# Side-chain swaps in a nanobody modelled against cytochrome c554

A helical methionine marks the site considered here on cytochrome c554, a heme protein from Alphaproteobacteria. The binder is a nanobody (VHH). All structures, and the effect of every swap, are computed predictions rather than measurements.

Target sequence: MKRVATAAAIAAVSIWAAGAASADPAAGREKAAMCQVCHGLDGIGKNPEVPHIAGESEIYLMAQLRAFRSGERQHQQMSIIAQSLSDEDIRDLADYYASIKFEVTVPDY

Starting nanobody: DVQLQESGGGLVQAGGSLRLSCAASGSGSPIHMSGWWRQAPGKEREFVARIWSSGSTHLADSVKGRFTISIDSAENTLALQMNRLKPEDTAVYYCFAIANGLYWGQGTQVTVSS

Numbering runs sequentially along each chain, without an antibody scheme. Initially, the target's Met34 lies against the nanobody's His32 and Met33 (CDR1), Trp52 (CDR2) and Ile98 (CDR3). Framework residues Trp37, Phe47 and Trp104 cover target Ile80, Gln83 and Ser84, while the nanobody's Arg50 reaches target Ser84 and Asp89.

Each design is made from, and compared with, the baseline: the best sequence up to that point. All swaps are in the nanobody.

## 1. R50G/S54T

The CDR2 pair R50G/S54T is predicted to destabilize the complex severely. Arg50 forms a salt bridge with target Asp89 and a hydrogen bond to the target's Ser84 backbone, whereas Ser54 only grazes target Glu30. The variant cannot be placed reliably, so its contacts are unknown. Losing the arginine is the likelier cause, although the swaps are not separated. Both are discarded.

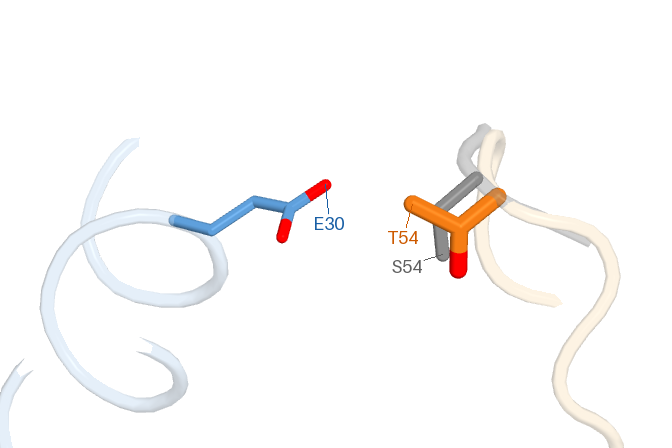
S54T near target Glu30, with the old side chain in gray, the new one in orange and target residues in blue. These views use one predicted model apiece and draw its polar contacts as dashes; the text goes by what most predictions agree on, which may be fewer bonds.

## 2. H32W

With H32W in CDR1, predicted binding is essentially unchanged. The nanobody repositions, but tryptophan rests against target Ala33 and Met34 just as histidine does. The larger ring fits without evident benefit and is not kept.

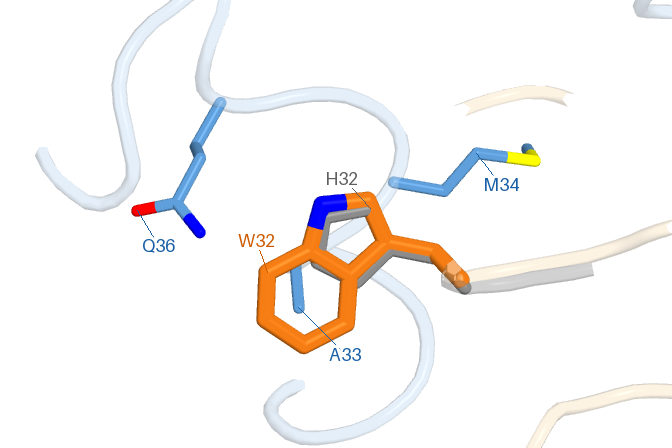
H32W with target Ala33, Met34 and Gln36.

## 3. H32M/N100Y

H32M/N100Y makes the modelled interaction weaker. Met32 retains target Ala33 and Met34, and Tyr100 in CDR3 turns a glancing contact with target Val37 into real packing. However, the nanobody moves, and its Trp52 loses target Leu85 and Asp89, including a hydrogen bond to the latter. These losses may outweigh the local gain, and the pair is dropped.

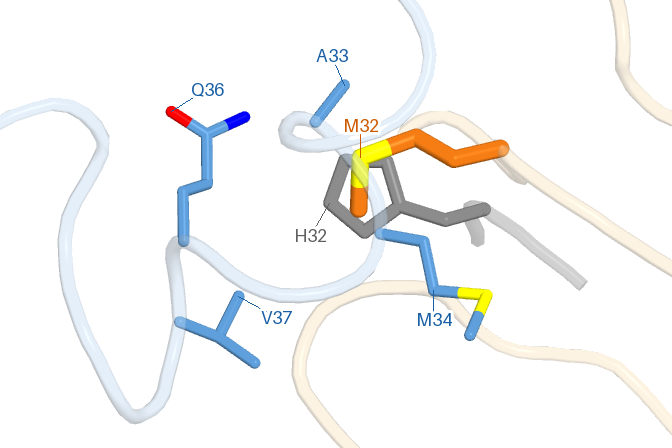
H32M with target Ala33, Met34, Gln36 and Val37.

## 4. M33L

M33L leaves the predicted stability about the same. The shorter, branched CDR1 side chain keeps target Met34 but no longer reaches Ser84. As the nanobody resettles, its Phe47 gains target Gln83 and its Trp52 loses target Leu85. The changes appear to balance, and Met33 stays.

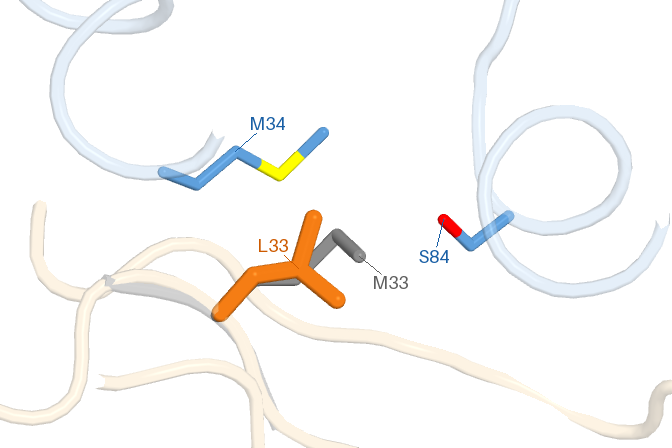
M33L with target Met34 and Ser84, the old binder overlaid on the new pose.

## 5. S54L/L102V

S54L/L102V is predicted to weaken binding. Leu54 remains at the fringe of target Glu30, a charged partner with little to offer a hydrophobic side chain. In CDR3, Val102 contacts target Ile81 in place of Ile80 as the nanobody shifts. The contacts do not single out either swap, and neither is retained.

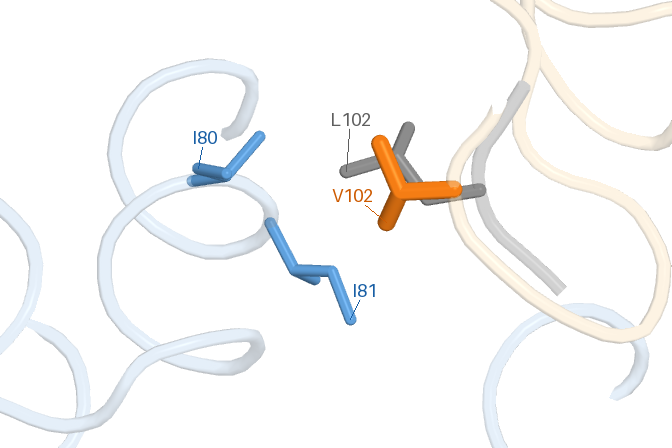
L102V with target Ile80 and Ile81.

## 6. S34A

The modelled interaction gets stronger with S34A, although neither serine nor alanine at this CDR1 position touches the target consistently. The nanobody reseats: its Phe47 gains packing and a backbone hydrogen bond with target Gln83, and its Trp37 moves from Gln83 to Ser84. Its Met33 releases target Ser84, and its Trp52 releases target Leu85. Removing the hydroxyl presumably acts indirectly, by changing how neighbouring side chains settle. This design becomes the baseline.

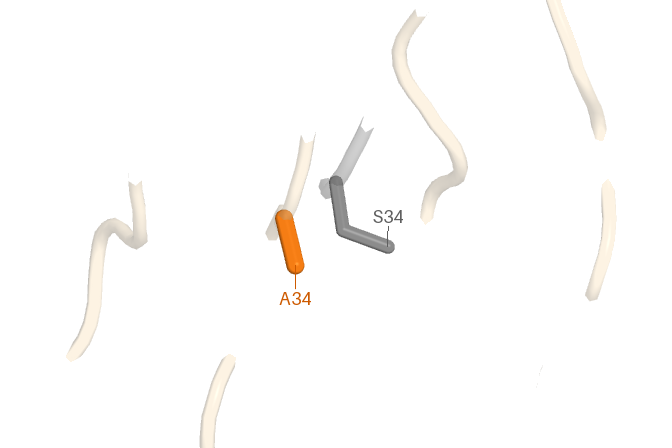
S34A, with no target residue near enough to be drawn.

## 7. H32W/A99I

H32W/A99I is predicted to stabilize the complex further. Trp32 keeps target Ala33 and Met34, and Ile99 in CDR3, like alanine, only brushes target Val37. The gains lie elsewhere: the nanobody's Trp37 hydrogen-bonds to target Gln83, its Phe96 meets target Ile80, and its Ile98 meets target Val37.

A β-branched residue may steady CDR3 against this hydrophobic surface. However, H32W made no difference alone only on an earlier baseline, so A99I cannot take sole credit. Both swaps are carried forward.

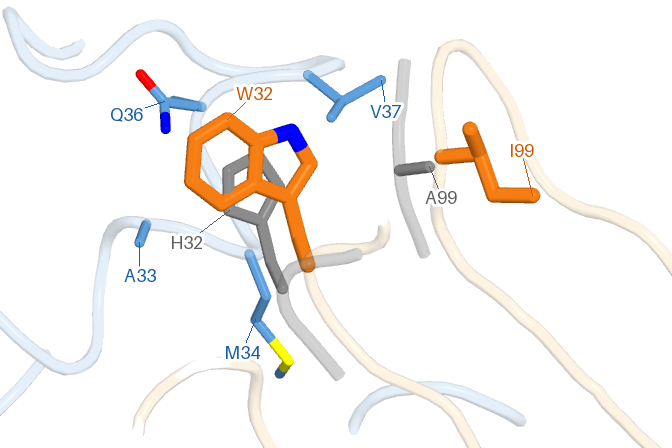
H32W/A99I with target Ala33, Met34, Gln36 and Val37.

## 8. N100Y/L102Y

Two CDR3 tyrosines, N100Y/L102Y, are predicted to destabilize the complex. Tyr100 makes only marginal contact with target Val37. Tyr102 preserves the contacts that leucine now has with target Gln77 and Ile81, and adds Cys38. The contacts do not explain the decline, though N100Y also features in the unfavorable design 3. The baseline stands.

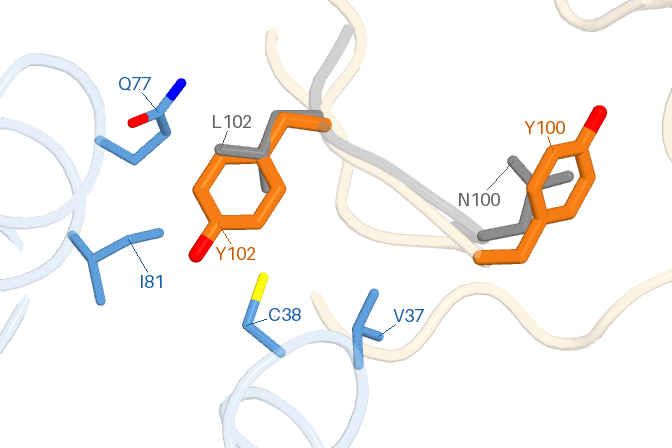
N100Y/L102Y with target Val37, Cys38, Gln77 and Ile81.

## 9. S56N

S56N has no appreciable effect on the modelled interaction. Neither small polar residue finds a lasting target partner from this part of CDR2, and serine remains.

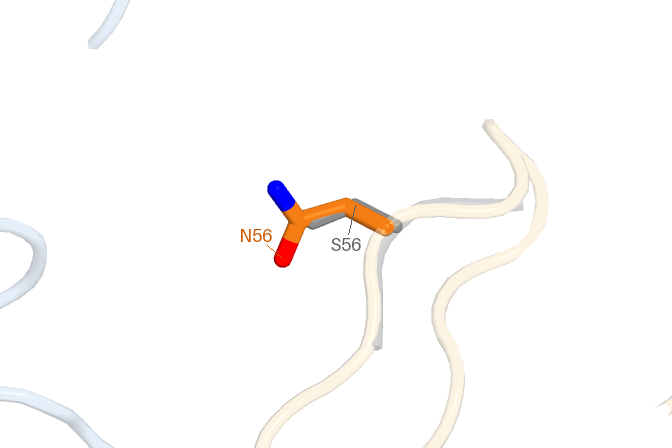
S56N, which has no target residue close enough to show.

## 10. W52M/N100D

W52M/N100D is predicted to strengthen binding. Met52 keeps the tryptophan's contacts with target Lys31 and Met34 but gives up Asp89. Asp100, like asparagine, only skims target Val37. The nanobody adjusts, bringing its Ser54 against target Glu30. A flexible methionine may fit the nonpolar stem of the lysine more easily than a rigid ring does, but the contribution of each swap is unresolved. Both enter the baseline.

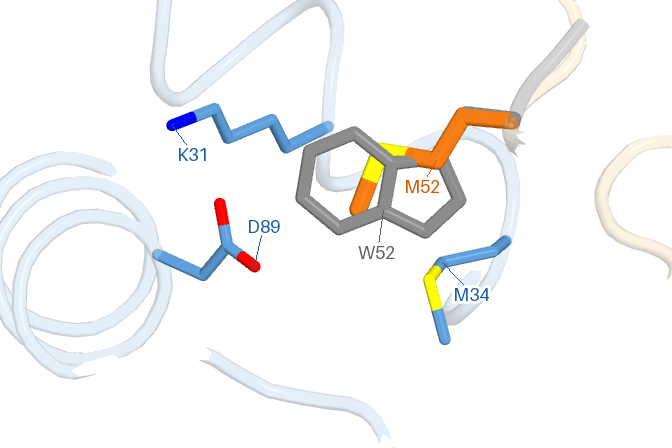
W52M with target Lys31, Met34 and Asp89, the old binder superposed on the new pose.

## 11. I98F

The modelled interaction gets much weaker with I98F. Phenylalanine touches the same target residues as isoleucine (Met34, Val37 and Ile81), but the nanobody is displaced. Its Trp37 loses target Ser84 and the hydrogen bond to Gln83, and its Trp32 loses target Gln36. New contacts from its Met33, Trp37 and Leu102 to target Ser84, Gln83 and Ile80, respectively, do not compensate. The ring probably has the wrong shape for this hydrophobic patch, and Ile98 is kept.

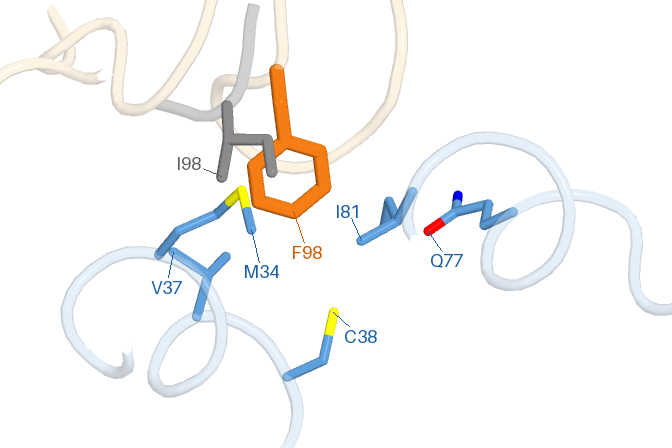
I98F with target Met34, Val37, Cys38, Gln77 and Ile81.

## 12. P30R/A34S

P30R/A34S in CDR1 weakens predicted binding. Neither position engages the target steadily before or after, yet the nanobody moves and its Trp37 loses the hydrogen bond to target Gln83. This agrees with the preference for alanine in design 6, although replacing the rigid proline could also alter the loop. The pair is set aside.

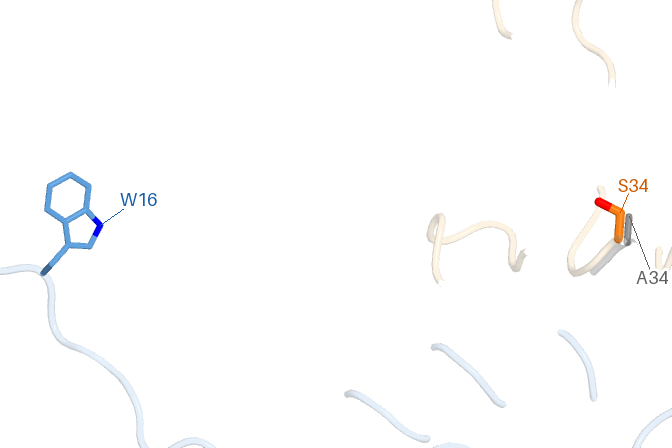
A34S with target Trp16.

## 13. S54N

For S54N, the predicted stability is comparable to the baseline's. Despite some movement, asparagine lies against target Glu30 as serine does. Either small polar residue seems to suit this charged edge, and the swap is not adopted.

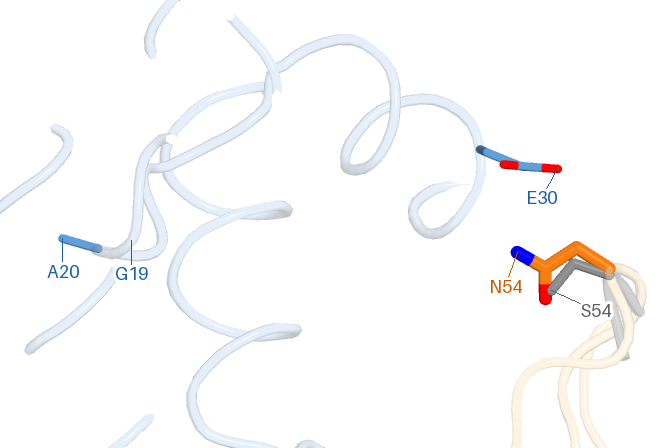
S54N with target Gly19, Ala20 and Glu30.

## 14. R50E/S54N

R50E/S54N is predicted to weaken binding drastically, and no trustworthy arrangement of the complex emerges. Since S54N alone is neutral on this baseline, the result points to R50E. Glutamate can reproduce neither arginine's salt bridge with target Asp89 nor its hydrogen bond to the Ser84 backbone, and would probably repel the aspartate. The baseline is unchanged.

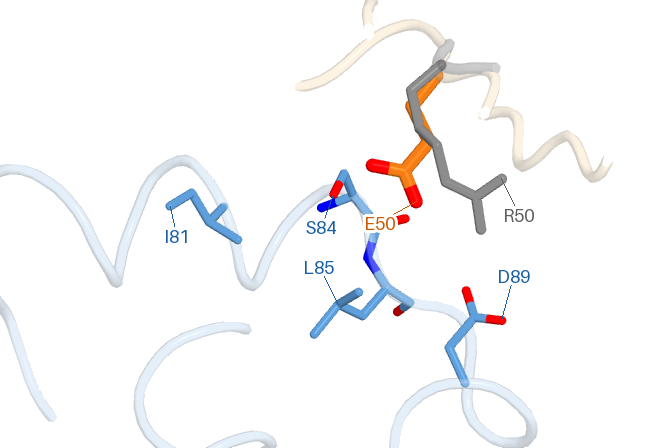
R50E with target Ile81, Ser84, Leu85 and Asp89, the variant overlaid on the earlier design's pose.

## 15. H58Y

H58Y neither strengthens nor weakens the modelled interaction noticeably. Histidine at this CDR2 position touches target Ser86, and tyrosine extends to Ser84 and Leu85 as well. Meanwhile, the nanobody shifts and its Trp32 loses target Gln36, which may offset the wider coverage. His58 stays.

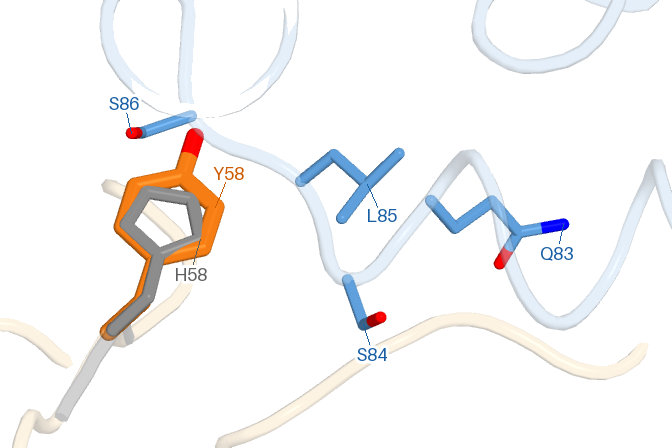
H58Y with target Gln83, Ser84, Leu85 and Ser86.

## 16. L102A

Predicted binding holds roughly level with L102A. Alanine still reaches target Gln77, leucine's partner in this baseline. The nanobody's Trp32 trades target Gln36 for Val37, its Phe47 loses the backbone hydrogen bond to target Gln83, and its Ile98 loses target Met34. The contacts do not show why these losses cost so little, but leucine's bulk appears dispensable. The swap is not carried forward.

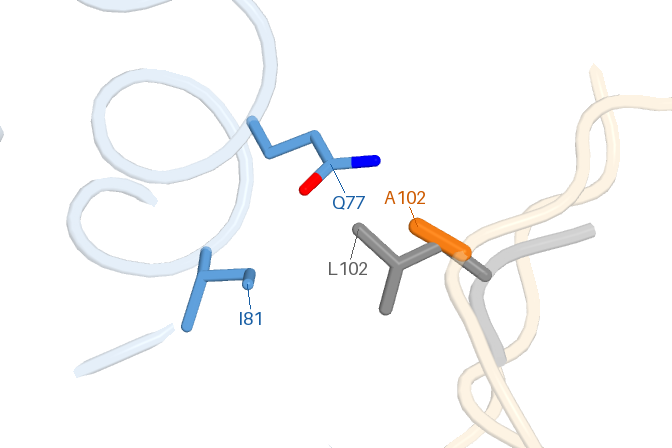
L102A with target Gln77 and Ile81.

## 17. R50S

R50S is predicted to destabilize the complex sharply. Serine preserves both the packing against target Ser84 and the hydrogen bond to its backbone, but the salt bridge to Asp89 disappears. The nanobody also slips: its Trp37 loses target Ser84 and the Gln83 hydrogen bond, and its Trp32 loses target Gln36. Added contacts, including one from its Met52 to target Asp89, are no substitute. Together with designs 1 and 14, this suggests that arginine's charge and reach anchor the complex. Arg50 is retained.

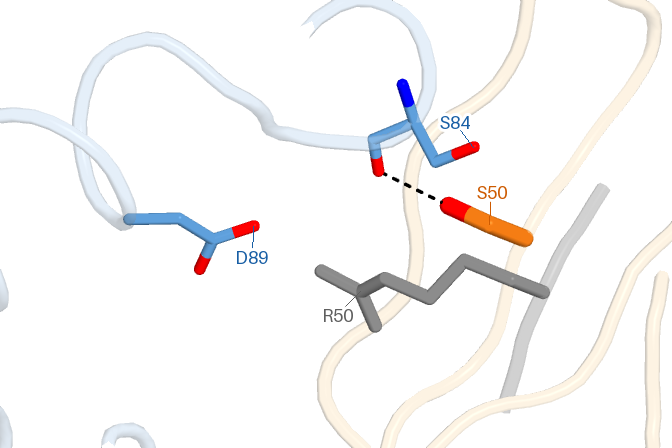
R50S with target Ser84 and Asp89.

## 18. S27D

S27D makes little difference to predicted binding. The nanobody moves, but this CDR1 position has no persistent target contact with either residue, so the added charge presumably faces solvent. The baseline keeps serine.

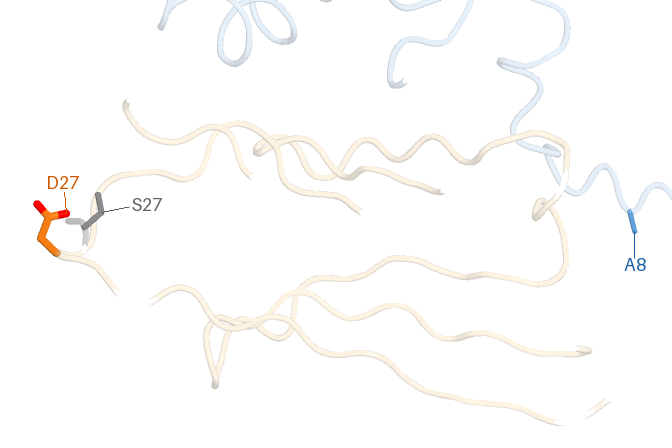
S27D with target Ala8.

## 19. I31G/I98L

With I31G/I98L, the modelled interaction becomes far weaker. Leu98 keeps target Met34 and Val37 but misses Ile81. The nanobody's Trp37 loses target Ser84, and both its Trp37 and Phe47 lose their hydrogen bonds to target Gln83. As in design 11, a differently shaped residue at position 98 may unseat the framework. Position 31 has no regular target contact, but glycine could loosen CDR1 and contribute too. Both swaps are rejected.

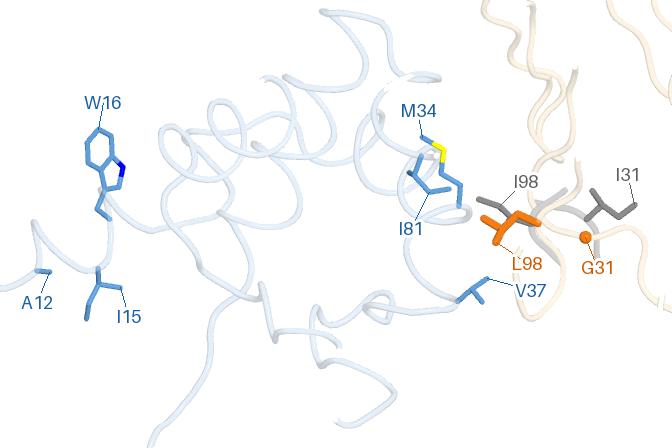
I31G/I98L with target Ala12, Ile15, Trp16, Met34, Val37 and Ile81.

## The best design and what the target favors

Design 10 is the best overall, carrying H32W/S34A/W52M/A99I/N100D. Its interface is modelled with confidence, and it is predicted to bind far more strongly than the starting nanobody.

Final nanobody: DVQLQESGGGLVQAGGSLRLSCAASGSGSPIWMAGWWRQAPGKEREFVARIMSSGSTHLADSVKGRFTISIDSAENTLALQMNRLKPEDTAVYYCFAIIDGLYWGQGTQVTVSS

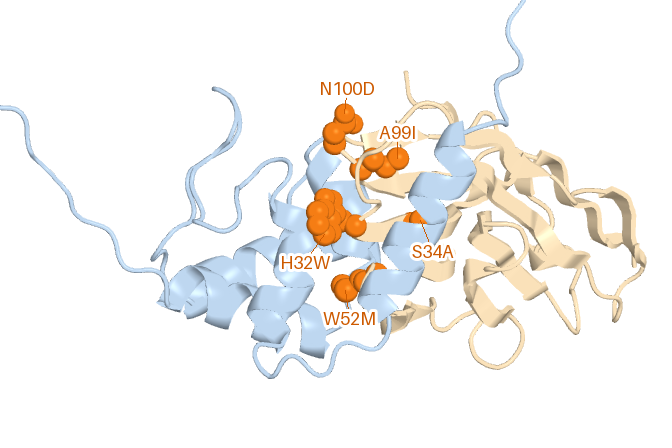
The final complex, with the target in pale blue, the binder in pale orange and side chains that differ from the start as orange spheres.

The predictions favor a long, positively charged side chain at nanobody position 50, where arginine links target Asp89 and the Ser84 backbone. They also favor isoleucine at position 98, spanning target Met34, Val37 and Ile81. The nanobody's Trp32, Met33 and Met52 supply further nonpolar surface around target Met34. Its aromatic Trp37, Phe47, Phe96 and Trp104 cover the target helix from Ile80 to Ser84, with hydrogen bonds to Gln83 that are often lost in the poorer designs.

Positions with little direct contact also matter. Alanine is preferred to serine at nanobody position 34, while Ile99 and Asp100 are supported only as members of pairs. Positions 27, 33, 54, 56, 58 and 102 each tolerate a single swap without predicted gain.

The predictions argue most strongly against removing or reversing the charge of the nanobody's Arg50 and against reshaping its Ile98. Tyrosine at position 100 appears only in unfavorable pairs, and extra contacts from a larger side chain do not by themselves improve predicted binding.